# Fitting a nanobody to a small helical protein from Escherichia coli

The target was an LprI family lysozyme inhibitor from Escherichia coli, possibly only one domain of it. The binder was a nanobody, and both chains are numbered sequentially from their first residue.

No assay was run: the structures are computed, and every outcome below is a model's prediction, not a measurement.

Target sequence: RMAFANADSDLSTVWSKLTPAKKKDLLPSQRQWIKTKDAMCGKVSMQGTDAEVKKMVDCQTQMTLSRIAFLRKQ

Starting nanobody: QVQLVESGGGLVQAGGSLRLSCAASGIIFSINAMGWYRQAPGKERELVAGIIYDDGITYYADSVKGRFTISRDNAKNTVYLQMNSLKPEDTAVYYCAAFNTNGGVRRYWGQGTQVTVSS

In silico complex, binder last:
């Protein structure tokens, strides 16, 4: 399934609904969060075994869902 | 410039519990996140649990949700992995990792601690 694509789309939607002031305040931490997520999970790639790709995709998805929950409380 | 020392591994019966510790030292003020990874023989290393310091948000792999808990002490230089309801498939070397993402990306790894779960 395209669970990560769905989570990433939801993240973009939540981000777009923040006020301009909130976006300005949160942008540095959002950029740092992206770098941290990629470092922890590995960047989204279709290279590697099916198991490696699934673990990377599952990690990326779960981190993104957690960030969405954090942003909704802002 | 960050050193990580894991402890708490060992042999345990299925259904049992272990608590892993990871003590960080060195230039630790720049660490943005820490995580626990594991690698079983013949398998890929996988992220098991992580914590991102700025928002305190935790992550868990689906295979350990509800059984493992990552936490961080008040001094913020030690993270723990509480592992409950252990299964033979949790058998692996567990590695602590720390991440500095303030400019480029720096990763730091511990030497690993063996966890063996017997049936």
């Amino acid at each position: 399934r395209m669970a990560f694509a769905n989570a990433d789309s939801d993240l973009s939607t939540v981000w777009s609904k923040l006020t301009p002031a909130k976006k300005k305040d949160l942008l540095p931490s959002q950029r740092q969060w992206i770098k941290t997520k990629d470092a922890m999970c590995g960047k989204v790639s279709m290279q590697g075994t099916d198991a490696e790709v699934k673990k990377m995709v599952d990690c990326q998805t779960q981190m993104t869902l957690s960030r969405i929950a954090f942003l909704r409380k802002q | 410039q960050v050193q990580l020392v894991e402890s708490g591994g060992g042999l345990v019966q299925a259904g049992g519990s272990l608590r892993l510790s990871c003590a960080a030292s060195g230039i630790i003020f720049s660490i943005n996140a820490m995580g626990w990874y594991r690698q079983a023989p013949g398998k890929e290393r996988e992220l098991v649990a992580g914590i991102i310091y700025d928002d305190g948000i935790t992550y868990y792999a689906d295979s350990v949700k509800g059984r493992f808990t990552i936490s961080r002490d008040n001094a913020k230089n030690t993270v723990y992995l509480q592992m409950n309801s252990l299964k033979p498939e949790d058998t692996a070397v567990y590695y602590c990792a720390a991440f500095n993402t303030n400019g480029g990306v720096r990763r730091y790894w511990g030497q690993g601690t063996q966890v063996t779960v017997s049936s």

In the starting pose, the nanobody sat across target helices. From CDR1, N32 met the target's Q32 and A33 met its M40. From CDR2, I52 touched W33 and T36, D55 paired with R67, I57 met S66, and Y59 covered C59, Q62 and M63. From CDR3, F99 lay against A39 and M40, while T101 reached Q32, K35 and T36. The framework helped too, with E46 forming a salt bridge to K55.

Each step below was compared with the baseline, meaning the best design so far.

## Step 1: D55→T

This mutation changed a CDR2 residue. D55 made a salt bridge with the target's R67 and also touched F70.

The change was favored by the calculation, and T55 joined the baseline. The threonine kept the contact with F70 but gave up the salt bridge, and I52 lost its contact with T36. The contacts alone do not explain the gain; they suggest only that this charge pair was worth less than it looked.

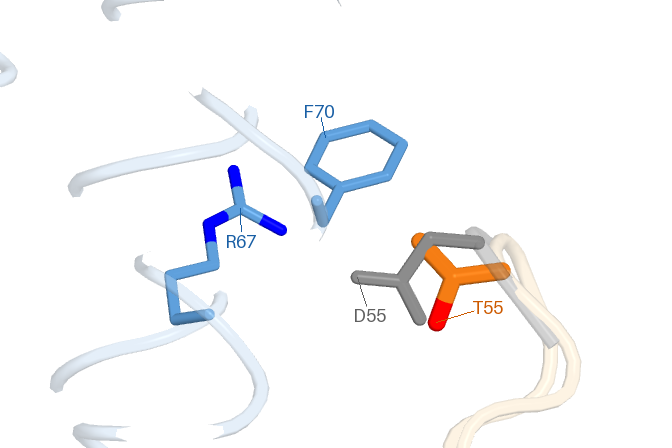
D55→T in CDR2, with the old side chain in gray, the new one in orange, and target residues R67 and F70 in blue. Each close-up shows one of several predicted models, with close polar atoms joined by dashes; the discussion ignores those that don't recur across predictions.

## Step 2: G35→F and Y59→V

G35, in CDR1, came only lightly near the target's M40. Y59, in CDR2, lay against C59, Q62 and M63.

The pair was predicted to bind far worse, and the baseline stayed put. The model could not settle on a placement for the variant, so there were no new contacts to read. One plausible reason is size: phenylalanine puts a large ring where glycine had no side chain. The two mutations were not separated.

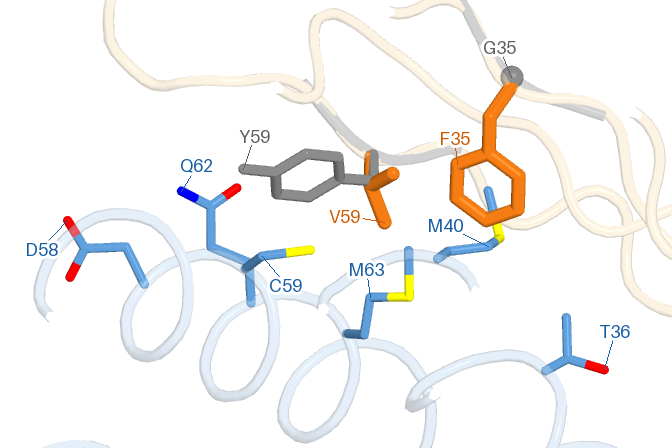
G35→F and Y59→V laid onto the earlier design's pose, near target residues M40, C59, Q62 and M63.

## Step 3: F99→K

F99, in CDR3, rested on the target's A39 and M40, a nonpolar spot.

This single mutation was predicted to destabilize the complex severely, so F99 was kept. Again the model gave no dependable pose. The likely reason is polarity: lysine swaps an aromatic ring for a charged chain where the target offers alanine and methionine.

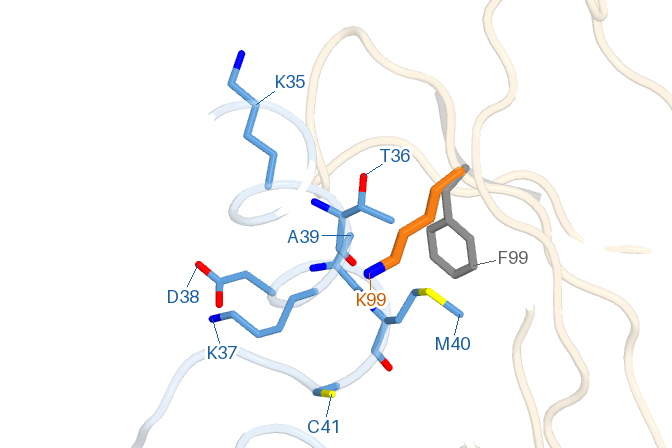
F99→K laid onto the earlier design's pose, near target residues A39 and M40.

## Step 4: A33→Y and Y59→W

A33, in CDR1, touched the target's M40. Y59 still covered C59, Q62 and M63.

Predicted affinity fell sharply, and the baseline was unchanged. No reliable placement emerged. Both mutations add bulk, so crowding at one site or both is a reasonable guess, but the step cannot say which.

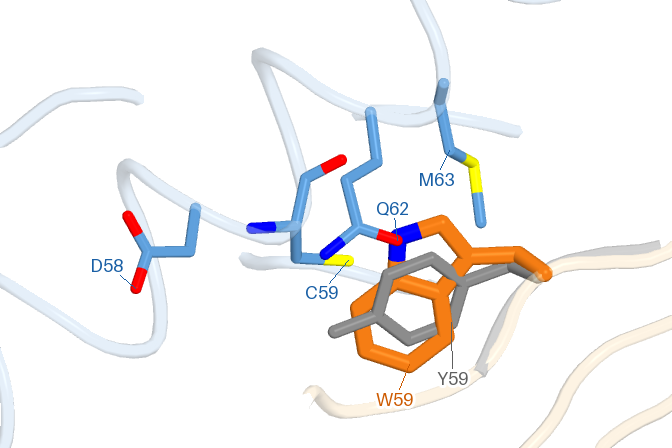
Y59→W laid onto the earlier design's pose, near target residues D58, C59, Q62 and M63.

## Step 5: T55→N and F99→G

T55, the newcomer from step 1, touched the target's F70. F99 held its place against A39 and M40.

The calculation strongly disfavored the pair, and neither mutation was carried forward. The model found no trustworthy pose. Glycine removes the whole aromatic side chain at 99, which probably hurt, though the share owed to N55 remains unknown.

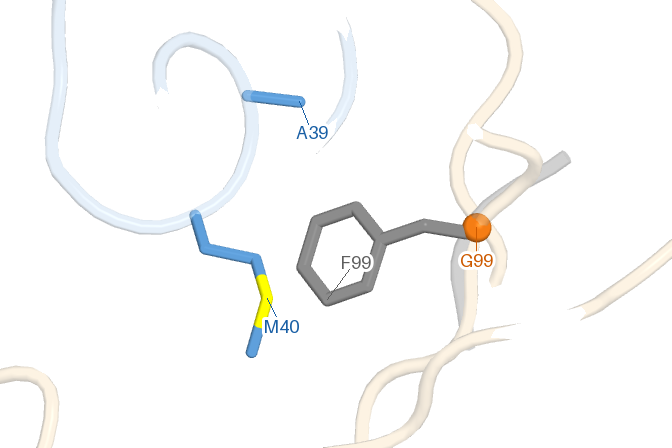
F99→G laid onto the earlier design's pose, near target residues A39 and M40.

## Step 6: N32→Q and Y59→Q

N32, in CDR1, contacted and hydrogen-bonded the target's Q32. Y59 covered C59, Q62 and M63.

The model saw essentially no difference, and the baseline stood. Binder Q32 still touched target Q32 but lost the hydrogen bond. Q59 kept all three of tyrosine's neighbors and added hydrogen bonds to Q62 and to the backbone of C59. Elsewhere, I52 gained M63, while A33 lost M40, I57 lost F70 and N102 lost its hydrogen bond to Q32. Gains and losses may simply have balanced.

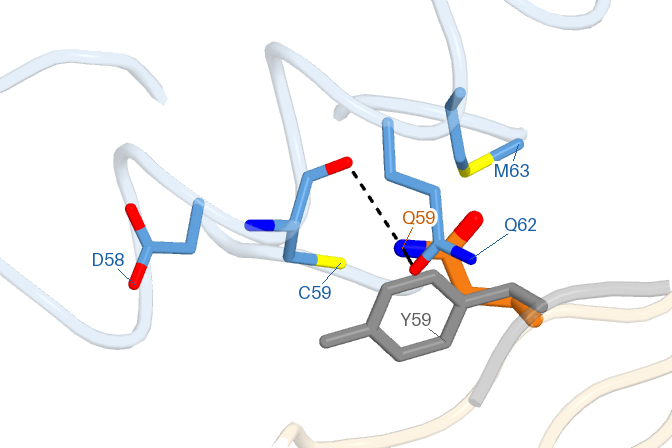
Y59→Q in CDR2, near target residues D58, C59, Q62 and M63.

## Step 7: D54→E and N102→S

D54, in CDR2, made only slight contact with the target's S29. N102, in CDR3, hydrogen-bonded Q32.

The pair was predicted to bind better, and both mutations entered the baseline. E54 formed a hydrogen bond to S29 and a salt bridge with R67, the arginine that D55 had once engaged. S102 dropped the bond to Q32, N32 gained one to T36, and two contacts, A33 with M40 and I57 with F70, disappeared. Glutamate's extra length plausibly helped it reach R67, but the two mutations were never tested apart.

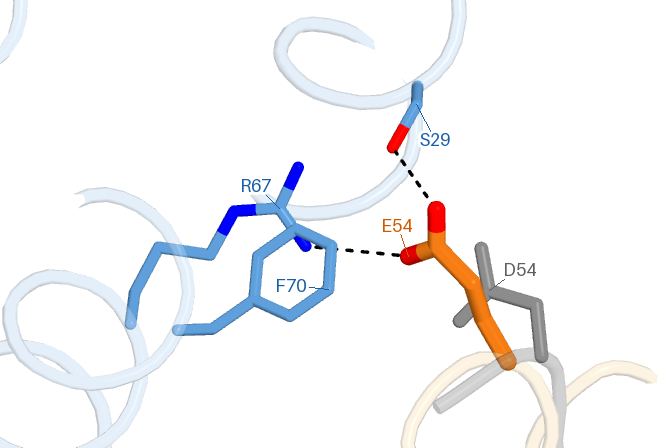
D54→E in CDR2, near target residues S29, R67 and F70.

## Step 8: R107→I

R107, in CDR3, touched the target's A39 and hydrogen-bonded its backbone.

Predicted affinity hardly moved, so the arginine was retained. I107 made only glancing contact with A39 and, being nonpolar, could not replace the hydrogen bond. That bond therefore seems to count for little in this prediction.

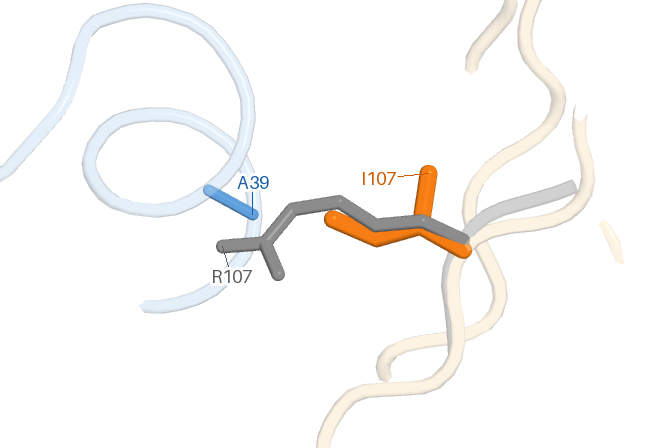
R107→I in CDR3, near target residue A39.

## Step 9: Y59→L, S102→Q and R107→I

Y59 covered C59, Q62 and M63; S102 grazed Q32; R107 held A39 as before.

Taken together, the three came out level with the baseline, which did not change. L59 kept Q62 and M63 but let go of C59. Q102 and I107 made only light contact. Nearby, I52 gained M63, D62 gained a salt bridge with K54, and T101 gained a hydrogen bond to the backbone of Q32. Against that, L47 lost M40, and D62 and K65 lost hydrogen bonds to Q62. Leucine is nonpolar enough to suit M63, which may be why losing the ring cost so little.

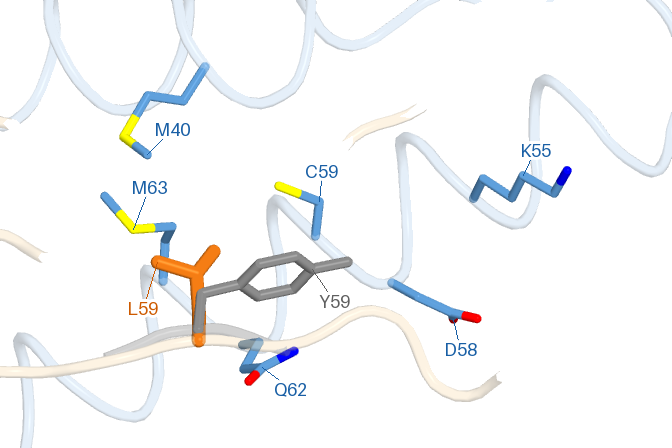
Y59→L in CDR2, near target residues M40, K55, D58, C59, Q62 and M63.

## Step 10: F99→M, T101→W and G103→R

All three sit in CDR3. F99 rested on A39 and M40, T101 touched K35 and T36 and hydrogen-bonded T36, and the backbone of G103 hydrogen-bonded K35.

The trio was predicted to be far worse, and the baseline survived intact. No convincing pose was found. Tryptophan and arginine are much larger than the residues they replaced, so crowding is likely, but the blame cannot be divided.

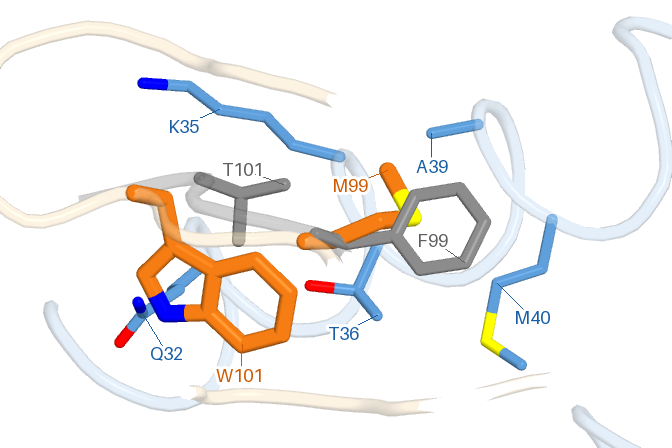
F99→M and T101→W laid onto the earlier design's pose, near target residues Q32, K35, T36, A39 and M40.

## Step 11: T101→Y

This step changed position 101 alone, where threonine touched K35 and T36 and hydrogen-bonded T36.

The calculation disfavored it, and T101 stayed. Y101 lay against Q32 and K35 but no longer met T36. Hydrogen bonds from N32 to T36, from D62 to Q62 and from the G103 backbone to K35 were lost as well, while I52 gained M63. The larger side chain probably disturbed a closely fitted stretch.

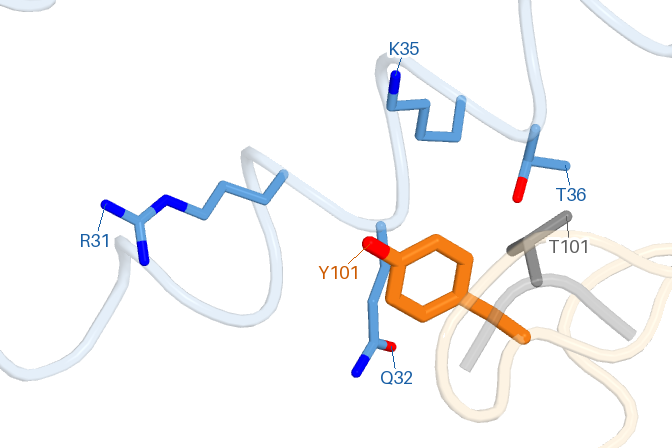
T101→Y in CDR3, near target residues R31, Q32, K35 and T36.

## Step 12: N32→D and M34→F

Both lie in CDR1. N32 hydrogen-bonded the target's T36, and M34 came only lightly near M40.

The result was a predicted loss, so neither was adopted. D32 turned to Q32, with contact and a hydrogen bond, and T101 gained a bond to Q32 too. F34 touched M40 no more than methionine had. The lost bond to T36 is the one visible cost, and the contacts do not really explain the drop.

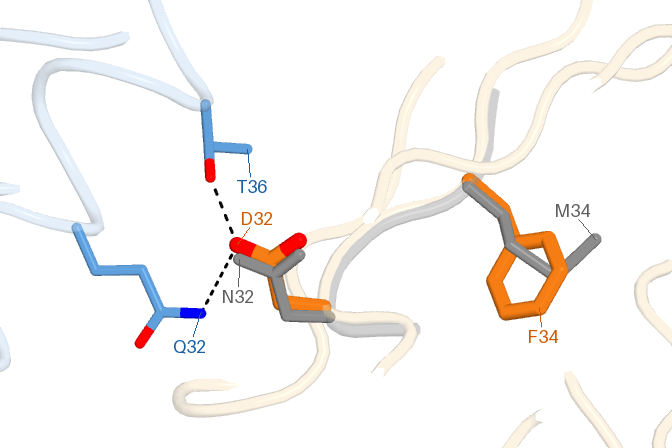
N32→D and M34→F in CDR1, near target residues Q32 and T36.

## Step 13: I52→P

I52, in CDR2, lightly touched T36 and M40.

This one was predicted to bind worse, and isoleucine remained. P52 kept no lasting contact with the target. Its smaller nonpolar surface is the probable reason.

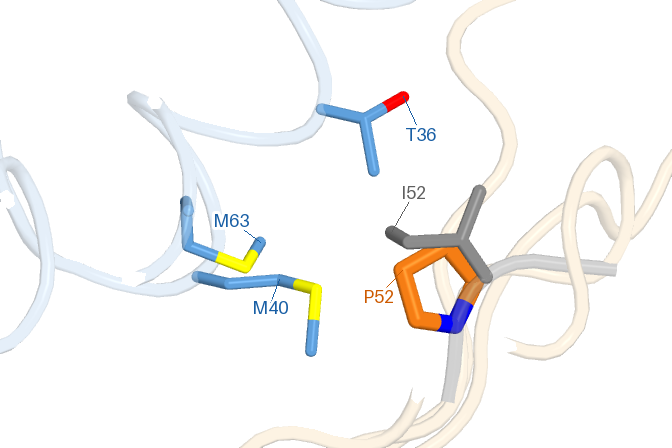
I52→P in CDR2, near target residues T36, M40 and M63.

## Step 14: I51→L, I57→V and Y59→K

All three are in CDR2. I51 grazed M40, I57 lay against S66, and Y59 covered C59, Q62 and M63.

Predicted affinity dropped steeply, leaving the baseline as it was. L51 and V57 kept their predecessors' contacts. K59 held C59 and Q62, with a hydrogen bond to Q62, but lost M63. Around them, I52 gained M63 and V105 gained K35, while N32 lost its bond to T36, and D62 and K65 lost theirs to Q62. A charged lysine is a poor match for methionine, so position 59 is the likeliest culprit, though not an isolated one.

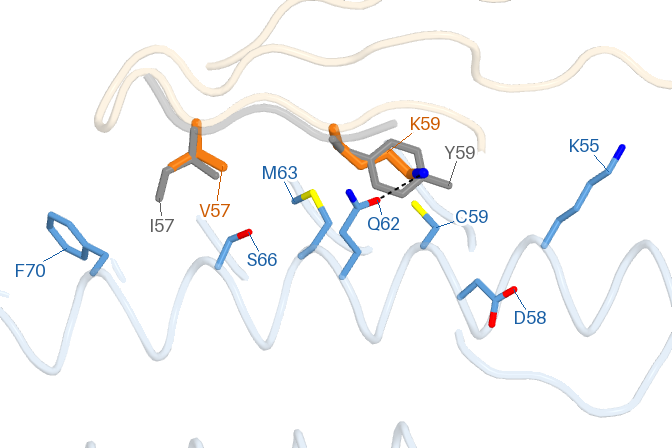
I57→V and Y59→K in CDR2, near target residues C59, Q62, M63, S66 and F70.

## Step 15: S102→Q

S102, in CDR3, made slight contact with the target's Q32.

The model called it even, and serine was kept. Q102 touched Q32 just as lightly, and R107 lost its contact with A39. A side chain with so little contact before and after would be expected to matter little.

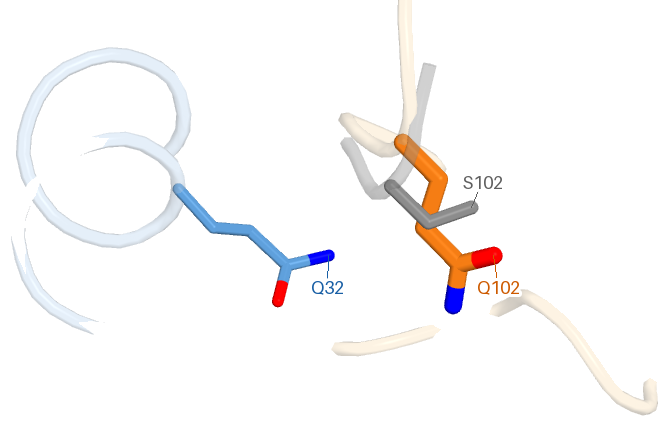
S102→Q in CDR3, near target residue Q32.

## Step 16: I57→S, Y59→L and S102→L

I57 lay against S66, Y59 covered C59, Q62 and M63, and S102 grazed Q32.

The trio was predicted to stabilize the complex, and all three mutations entered the baseline. S57 and L102 made only light contact with S66 and Q32, while L59 kept Q62 and M63. The surrounding gains and losses matched those of step 9, which had brought no improvement. They cannot explain this gain by themselves, and the credit stays shared.

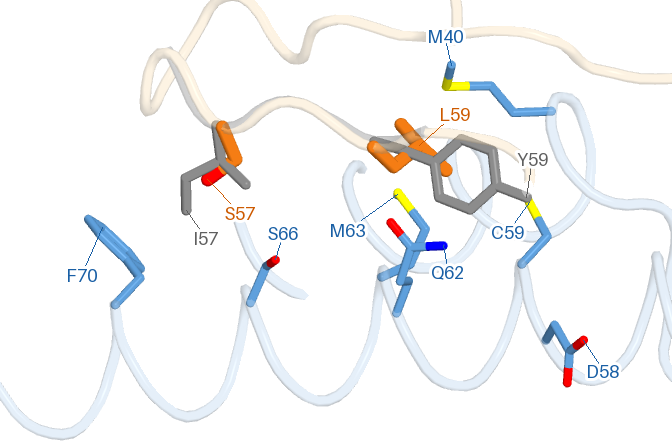
I57→S and Y59→L in CDR2, near target residues M40, D58, C59, Q62, M63, S66 and F70.

## The final design

The run ended there, making the step 16 design the overall best. It carried D54→E, D55→T, I57→S, Y59→L and N102→L relative to the start, and its predicted affinity was far higher.

Final nanobody: QVQLVESGGGLVQAGGSLRLSCAASGIIFSINAMGWYRQAPGKERELVAGIIYETGSTLYADSVKGRFTISRDNAKNTVYLQMNSLKPEDTAVYYCAAFNTLGGVRRYWGQGTQVTVSS

The model was confident in this pose. E54 held S29 and R67, T55 touched F70, I52 and L59 met M63, F99 covered A39 and M40, and T101 engaged Q32, K35 and T36. In the framework, E46 paired with K55 and D62 with K54.

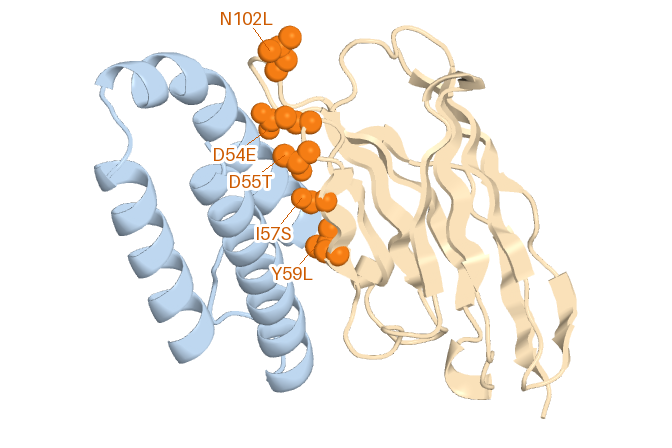
The whole final complex, with the target in pale blue, the binder in pale orange, and the side chains that differ from the start as orange spheres.

## What this target wants from a binder

The predictions most clearly favor an aromatic side chain at 99, against the target's A39 and M40. Lysine alone was heavily penalized there, and glycine and methionine appeared only in failing combinations.

At 101 they favor a small, polar threonine beside K35 and T36. Tyrosine alone was worse, and tryptophan fell within a far worse trio. At 52, isoleucine was preferred to proline.

Position 59 faces Q62 and M63 and seems to accept uncharged side chains of middling size: leucine and glutamine were tolerated in combinations. Lysine, valine and tryptophan appeared only in sets that did far worse, so their individual costs are unknown.

Near R67 and F70, threonine at 55 was favored on its own, and glutamate at 54 came with a favorable pair. Positions 102 and 107 look forgiving, since single changes there made little difference. The predictions advise against putting charge on the A39 and M40 patch, and suggest caution with bulk at 33, 35 and 103, where the evidence comes only from combined mutations.